# Mutating an antibody against a nuclear transport factor 2 family protein

The target, a nuclear transport factor 2 family protein from Actinomycetota: MAEPEIERLLARYCQRCDDGDWEAFAELFAVDARFVVMGRTSEGRAAIRAFLEGSMPPERRGKHLIAQSDVEVDASGDTAFAVTDFTFVAKVDGGYAITSAGRYHDDLRRDAGGEWRFARREIRFL

The starting antibody Fv, numbered sequentially along each chain: VH: EVQLQESGAELMKPGASVKISCKATGYDIKLAGNEWIKQRPGHSLEWIGEIFPLLDLTYYNEKVKGKVTFTADASSNTAYMQLSSLTSEDSAVYYCARPSNDSIYWGQGTTLTVSS VL: DIELTQSPATLSVTPGDSVSLSCRASQSVGYNLHWYQQKSHESPRLLIKYADELQSGIPSRFSGSGSGTDFTLSINSVETEDFGVYFCQQKYGLPYTFGGGTKLDIK

Backbone model:
């Protein structure tokens, strides 16, 4: 079943981004992947890493929390779509706050080695 | 409907600072990127940079490093570009623009004239 | 910076003519090349995105082609409303850059 591996991919995005593990983060994406946010498209692992690393310096890191994903694997078993609600929790004075929320719209692709990767992720903020 | 309304023409002296506004309607400026583009008379367009307010992320063209500052005010739904230490080379039309997945929306342009 | 070179600088034509405008990038930009039209005293208008995708509301006489470093905007049967300046833009790498423009004039 592809869904457990896909759910692991979705979780790893959040954890690697939150930890600033940018090398391992970039590997979650296909080499030709696209990342779409707020009208901007970043193409390829290097551009995607540069954008996310720029948006998540150490002092602004928090936790991306995702809900259960709605995953549809195509008949071939090699591509899928996922739709996932998310919230971002940041440290604030006196505790934690949700500072953003939205939805991930994902095109996923299994590579030649059988590894699931993002082919495209679009973030739509609430 | 998405619209961007820029502030009116400015006549400034060298060495002064100016703040050009770009008021958005039809969407929440905090949730979108906002680009700034310069066009000197008879010249091509020059990308100045882009702000992503929700992400607290700003990109500037290296050619304008130290010259411009972008901000966005969610309560007035307005983006701003401040230019400092004005020279005659800053005389231009300045556009704000909002890229989206399917298109790009442009403000009407703000003419800045810097003269002694 | 990725330099975009447009040619010709000026093109004088009669309505009904078909024309091609060239944009060459100093390095590959893949398909991340976009075409704008600007009329006097107006904001630029996006015509073509990603080399060949026609924007909604733009007449089908406009088309784009190319990839990598060489790109073409074609106007089949120019109309009087098409006169103005045409710019290409790359959004492949920062800073984003525009070409110098091609002015399409009535003959």
């Amino acid at each position: 079943m592809a869904e457990p591996e896909i759910e692991r991919l979705l979780a790893r995005y959040c954890q690697r981004c939150d930890d600033g593990d940018w090398e391992a983060f970039a590997e979650l994406f296909a080499v030709d992947a696209r990342f779409v946010v707020m009208g901007r498209t970043s193409e390829g692992r290097a551009a995607i890493r540069a954008f996310l690393e720029g948006s998540m310096p150490p002092e602004r890191r928090g936790k991306h929390l995702i809900a259960q994903s709605d995953v549809e694997v195509d008949a071939s078993g090699d591509t899928a779509f996922a739709v996932t609600d998310f919230t971002f929790v940041a440290k604030v004075d006196g505790g934690y706050a949700i500072t953003s929320a939205g939805r991930y719209h994902d095109d996923l692709r299994r590579d030649a080695g059988g590894e699931w990767r993002f082919a495209r992720r679009e973030i739509r903020f609430l | 409907e998405v619209q961007l309304q820029e502030s009116g023409a400015e006549l400034m002296k060298p060495g002064a600072s100016v703040k050009i506004s770009c008021k958005a309607t039809g969407y929440d400026i905090k949730l979108a990127g906002n680009e700034w583009i310069k066009q000197r008379p008879g010249h091509s367009l020059e990308w100045i940079g882009e702000i992503f307010p929700l992400l607290d992320l700003t990109y500037y063209n290296e050619k304008v490093k130290g010259k411009v500052t972008f901000t966005a005010d969610a309560s007035s739904n307005t983006a701003y570009m401040q230019l400092s230490s004005l020279t005659s080379e800053d005389s231009a039309v300045y556009y704000c623009a909002r890229p989206s997945n399917d298109s790009i929306y442009w403000g009407q342009g703000t003419t800045l004239t810097v003269s002694s | 910076d990725i330099e975009l070179t447009q040619s010709p600088a000026t093109l004088s034509v009669t309505p009904g003519d078909s024309v091609s405008l060239s944009c060459r990038a100093s390095q590959s930009v893949g398909y991340n090349l976009h075409w704008y039209q600007q009329k006097s005293h107006e904001s630029p208008r996006l015509l073509i995105k990603y080399a060949d995708e026609l924007q909604s509301g733009i007449p089908s006489r406009f088309s784009g082609s190319g990839s990598g470093t060489d790109f073409t905007l074609s106007i089949n049967s120019v109309e009087t409303e098409d006169f103005g300046v045409y710019f290409c833009q790359q959004k492949y790498g920062l800073p984003y850059t525009f070409g110098g423009g091609t002015k399409l004039d009535i003959k």

All structures and binding effects here are computed, not measured, and may be mistaken.

1. Can I order heavy Ser100Gln without worrying about losing binding? Yes, predicted binding holds steady. Both side chains only graze target Gly39 from CDR-H3, while neighboring heavy Asn101 trades a hydrogen bond to target Glu122 for one to the Gly39 backbone. The starting design remains the template, the best design so far.

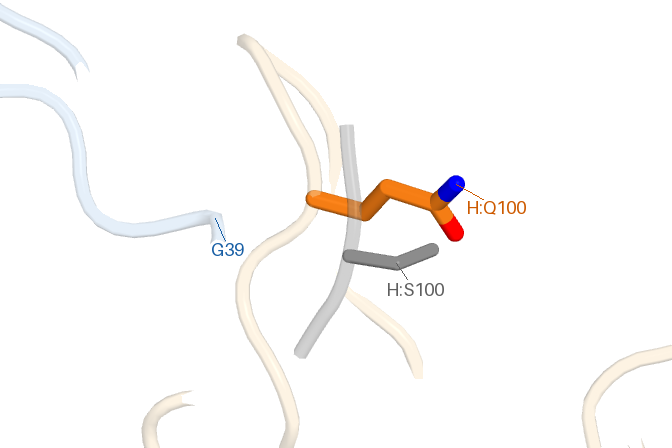
Heavy Ser100Gln near target Gly39, with the old side chain gray, the new one orange and target residues blue. Each close-up shows one of several predicted models, with close polar atoms joined by dashes; the description keeps to bonds found in a majority of the models.

2. Is binding diminished in the heavy Ala32Leu/Glu50Gln mutant? Yes, predicted binding falls sharply. In the template, heavy Ala32 brushes target Met38 and heavy Glu50 brushes target Arg40, but the mutant has no reliable pose. Added bulk or the loss of a negative charge near arginine could be responsible. Neither mutation is kept.

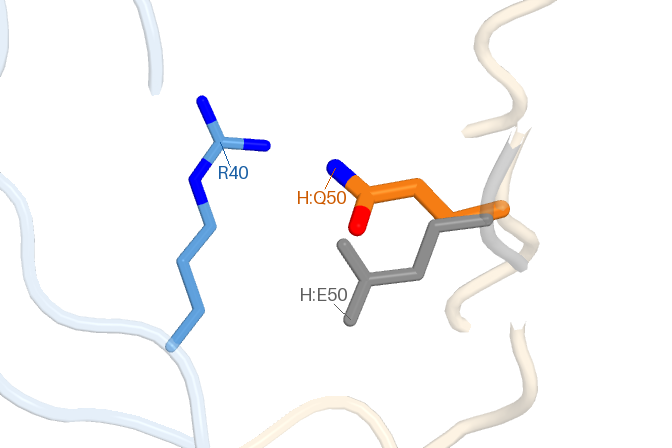
Heavy Glu50Gln near target Arg40, overlaid on the earlier pose.

3. Does heavy Leu57Val help or harm binding? Neither, according to the prediction. This CDR-H2 leucine rests on target Phe51, Gly54 and Ser55, while the shorter valine reaches only Ser55. New contacts elsewhere, including a salt bridge from light Glu53 to target Arg34, may compensate. The template keeps leucine.

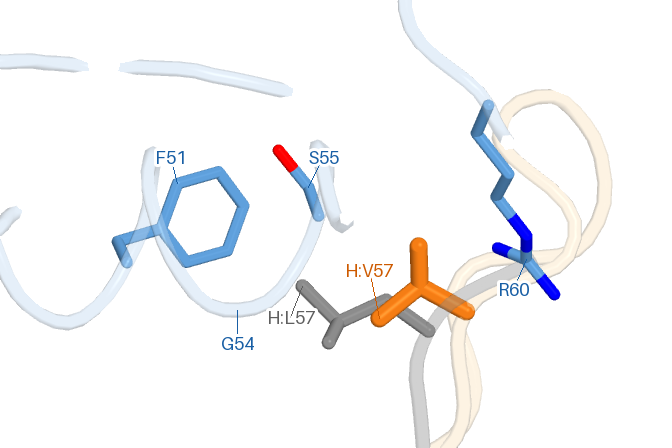
Heavy Leu57Val with target Phe51, Gly54, Ser55 and Arg60.

4. Does heavy Gly33Lys make the antibody less sticky toward the target? Yes, far less in the model. The CDR-H1 glycine forms a backbone-to-backbone hydrogen bond with target Met38, and the mutant cannot be placed with confidence. Such a close approach probably leaves no room for a long, charged side chain. Glycine stays.

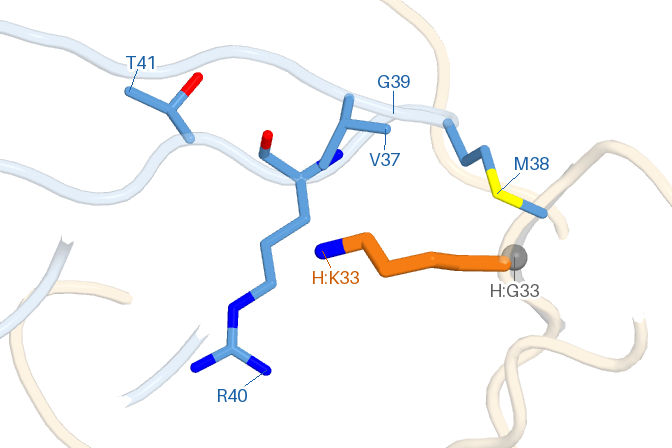
Heavy Gly33Lys overlaid on the earlier pose, beside target Val37 through Thr41.

5. What happens to binding with heavy Ser100Thr/light Gly30Arg? It is predicted to improve. Light Gly30 in CDR-L1 has no stable contact, whereas arginine lies against target Asp32 and Glu43 and forms a salt bridge with the latter. Heavy Thr100 still only skims target Gly39, though heavy Asn101 gains contacts and heavy Asp56 loses its bonds to target Arg60. Charge pairing is a plausible explanation, but neither mutation is tested alone. Both enter the template.

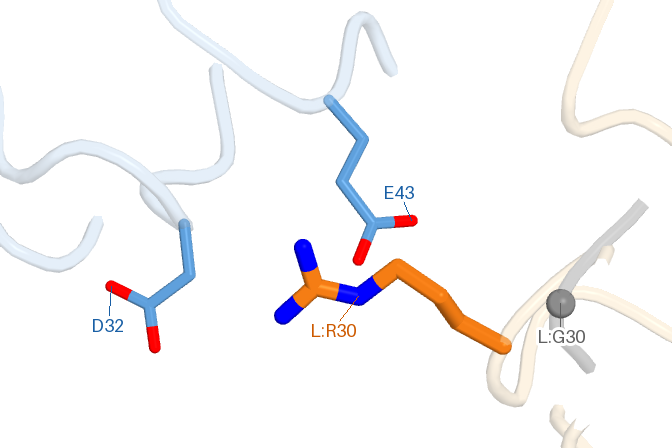
Light Gly30Arg with target Asp32 and Glu43.

6. What is the expected affinity change for heavy Phe52Val/Thr100Arg with light Tyr50Phe? A large predicted decrease. In the template, heavy Phe52 nestles against target Met38, Arg40 and Phe51, heavy Thr100 is marginal, and light Tyr50 touches target Arg34 and hydrogen-bonds to Thr41. The mutant yields no dependable pose. Lost hydrophobic bulk, the added arginine or the missing hydroxyl could each matter, and all three mutations are dropped.

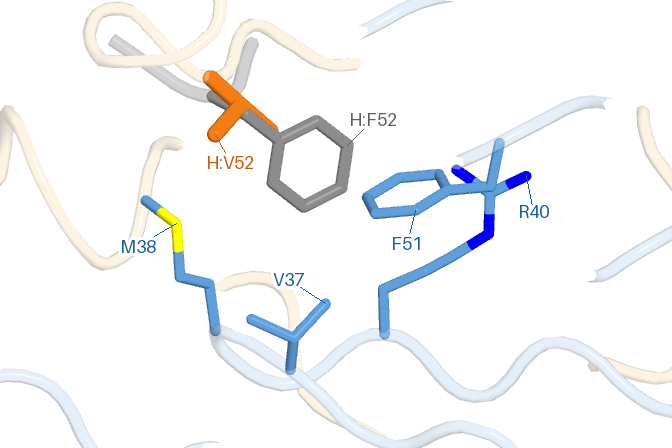
Heavy Phe52Val overlaid on the earlier pose, with target Val37, Met38, Arg40 and Phe51.

7. Can I order light Leu94Asp without risking binding? Yes, binding is expected to stay level. The CDR-L3 leucine hardly reaches target Arg40, and aspartate finds no steady partner. Heavy Asp102 gains a salt bridge to target Arg124, while heavy Gly33 loses its bond to target Met38. The template is unchanged.

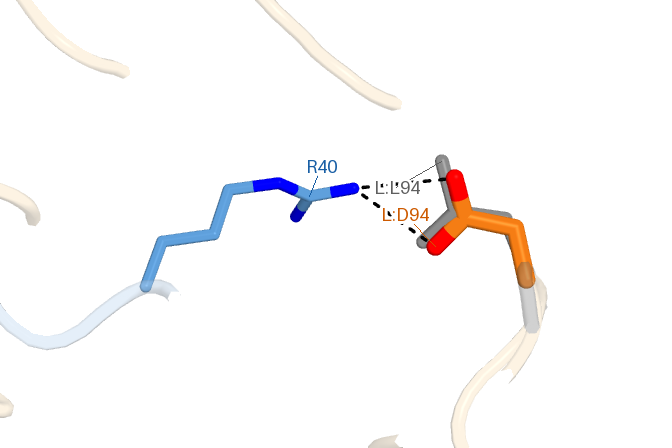
Light Leu94Asp near target Arg40.

8. Is binding diminished by heavy Lys30Arg/light Leu94Asp? No, it is predicted to be about the same. Light Asp94 now forms a salt bridge with target Arg40, while heavy Arg30 gives up lysine's faint contact with target Met38. The heavy Gly33 bond and some CDR-H2 packing also disappear, perhaps canceling the gain. Neither mutation is adopted.

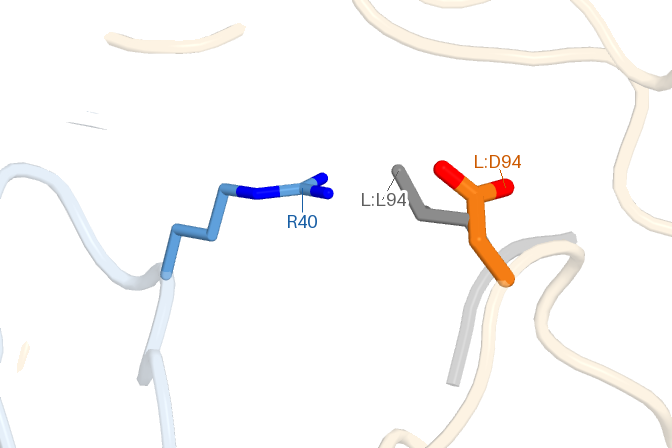
Light Leu94Asp and target Arg40 in the double mutant.

9. Does heavy Thr100Phe/Asn101Gln help or harm? It harms predicted binding. Heavy Asn101 sits against target Val36 and Glu122 and hydrogen-bonds to Glu122 and the Gly39 backbone. In the mutant, neither position holds a contact. Glutamine may be too long for this network, or phenylalanine may displace the loop. The template stands.

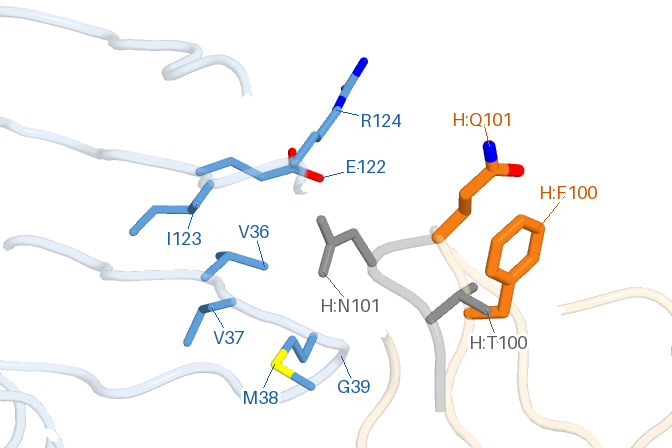
Heavy Thr100Phe/Asn101Gln with target Val36 through Gly39 and Glu122 through Arg124.

10. Is the antibody less sticky with heavy Phe52Leu/Pro99Thr and light Gln55Asp? No, it is modeled as stickier. Heavy Leu52 keeps phenylalanine's contacts with target Met38 and Phe51 but lets go of Arg40. Heavy Thr99 rests on target Gly39 as proline does, and light position 55 has no steady contact either way. Heavy Asn101 adds hydrogen bonds to the backbones of target Met38 and Ile123, possibly outweighing bonds lost by heavy Gly33 and Leu55. No single mutation can be credited, and all three join the template.

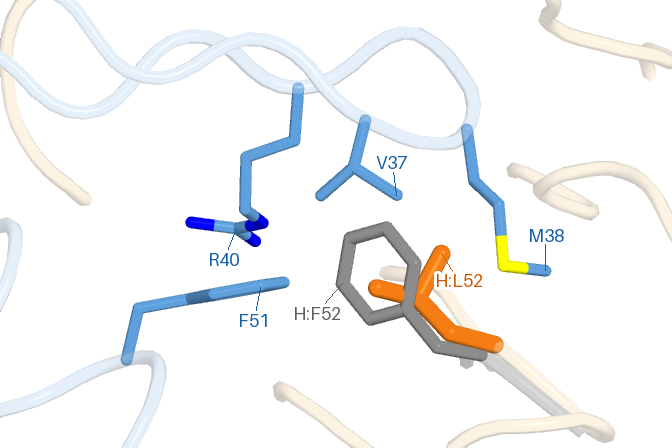
Heavy Phe52Leu with target Val37, Met38, Arg40 and Phe51.

11. What happens to binding with heavy Asp56Gly? It stays level in the prediction. This CDR-H2 aspartate is by now only just touching target Arg60, as glycine does, so there seems little to lose. Heavy Leu55 regains a backbone hydrogen bond to Arg60. The template retains aspartate.

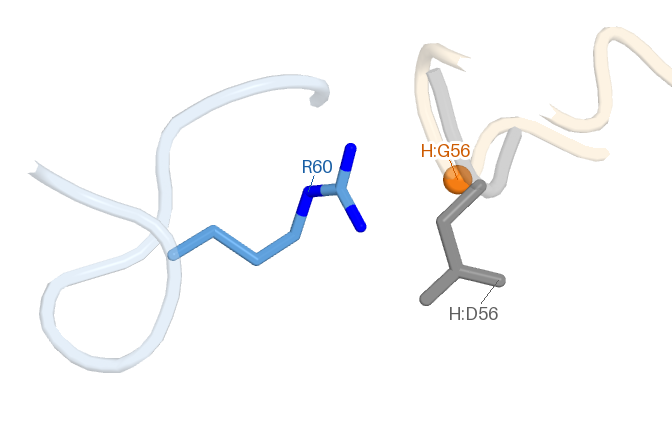
Heavy Asp56Gly near target Arg60.

12. What affinity change is expected from heavy Leu57Gly? A predicted decrease. Leucine covers target Phe51, Gly54 and Ser55, and glycine holds none of them. Since valine is tolerated in an earlier template, this helical patch seems to need some hydrophobic bulk, though not necessarily leucine's. The mutation is discarded.

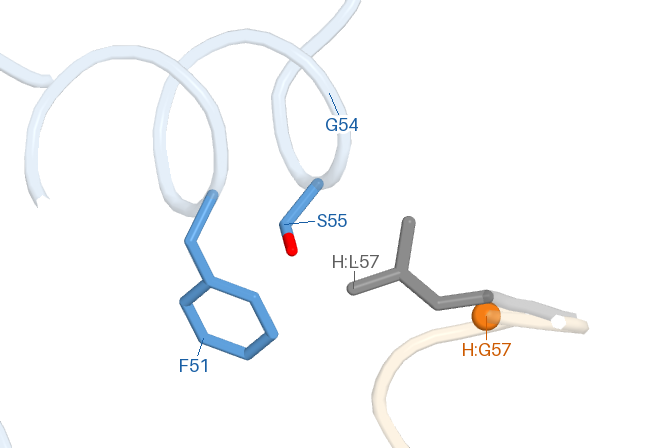
Heavy Leu57Gly with target Phe51, Gly54 and Ser55.

13. Can I order light Leu94Asp on the current template without losing binding? Yes, predicted binding improves. A glancing leucine contact becomes a salt bridge with target Arg40, and heavy Gly33 recovers its bond to target Met38. Neither earlier Asp94 mutant has both interactions, which suggests that the benefit depends on the surrounding residues. This mutant becomes the template.

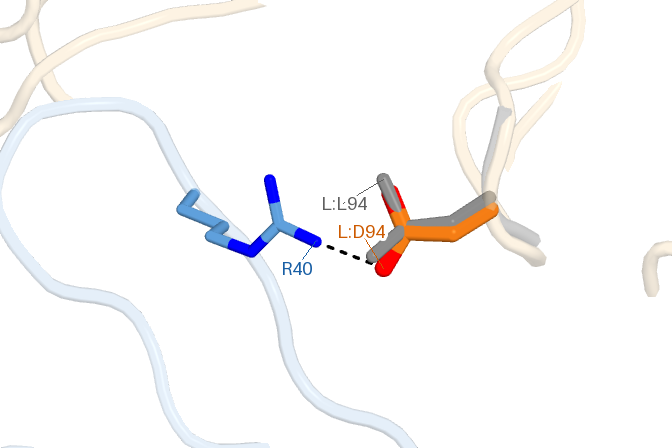
Light Leu94Asp beside target Arg40.

14. Is binding diminished by heavy Pro53Ile/light Tyr96Lys? No, the model shows little change. Heavy position 53 grazes target Met38 either way. In CDR-L3, light Tyr96 hydrogen-bonds to target Arg40, whereas lysine puts a like charge beside it. The contacts do not explain why this is tolerated. The template stays as it is.

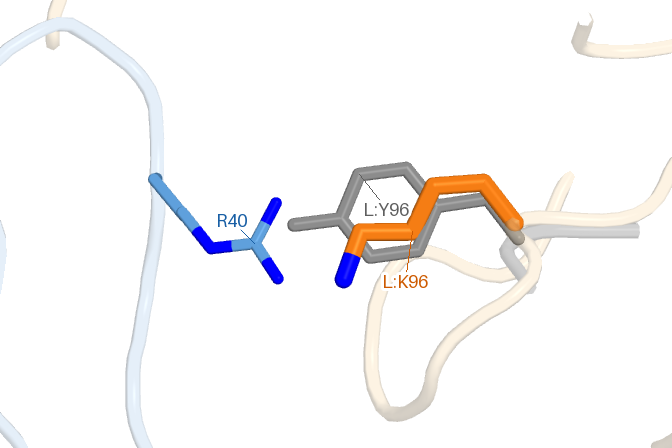
Light Tyr96Lys near target Arg40.

15. Does heavy Lys30Gln/light Tyr96Leu help or harm? It is predicted to harm binding. Heavy position 30 remains at the fringe of target Met38, while light Leu96 loses tyrosine's hydrogen bond to target Arg40, which now leans on heavy Glu50 and Leu52. With lysine tolerated, position 96 may prefer a long, polar-tipped side chain, although both comparisons include a second mutation. Neither mutation is kept.

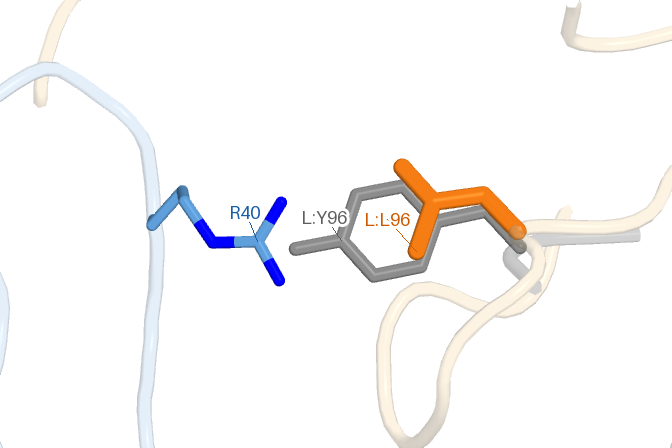
Light Tyr96Leu near target Arg40.

The best design is mutant 13, carrying heavy Phe52Leu/Pro99Thr/Ser100Thr and light Gly30Arg/Gln55Asp/Leu94Asp. It has a confidently modeled interface and is predicted to bind far better than the starting design.

Its sequence: VH: EVQLQESGAELMKPGASVKISCKATGYDIKLAGNEWIKQRPGHSLEWIGEILPLLDLTYYNEKVKGKVTFTADASSNTAYMQLSSLTSEDSAVYYCARTTNDSIYWGQGTTLTVSS VL: DIELTQSPATLSVTPGDSVSLSCRASQSVRYNLHWYQQKSHESPRLLIKYADELDSGIPSRFSGSGSGTDFTLSINSVETEDFGVYFCQQKYGDPYTFGGGTKLDIK

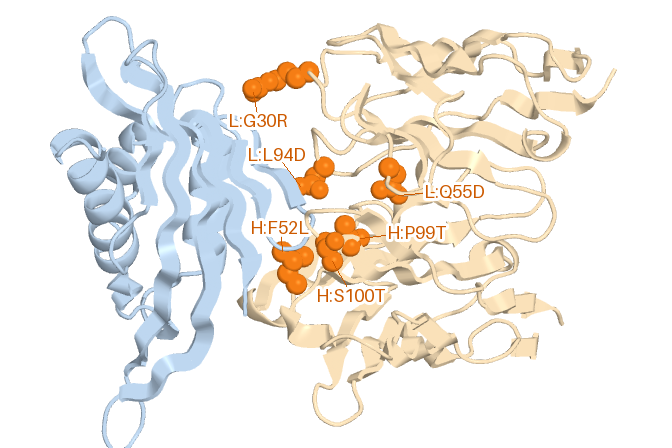
The final complex, with the target pale blue, the antibody pale orange and mutated side chains as orange spheres.

For this target, the predictions favor a hydrophobic CDR-H2, with leucines at heavy 52, 54, 55 and 57 covering the surface around target Met38, Phe51 and Phe125. They favor glycine at heavy 33, next to the Met38 backbone, and a short amide at heavy 101 to bond with target Glu122 and nearby backbone.

Around that core, the favored design pairs charges. Light Arg30 meets target Glu43, heavy Asp102 meets target Arg124, and heavy Glu50 and light Asp94 share target Arg40. Light Tyr50 and Tyr96 add hydrogen bonds to target Thr41 and Arg40.

The clearest things to avoid are lysine at heavy 33 and glycine at heavy 57. On evidence from combined mutations only, the predictions also counsel against neutralizing heavy Glu50, shrinking heavy 52 to valine, lengthening heavy Asn101 or putting leucine at light 96.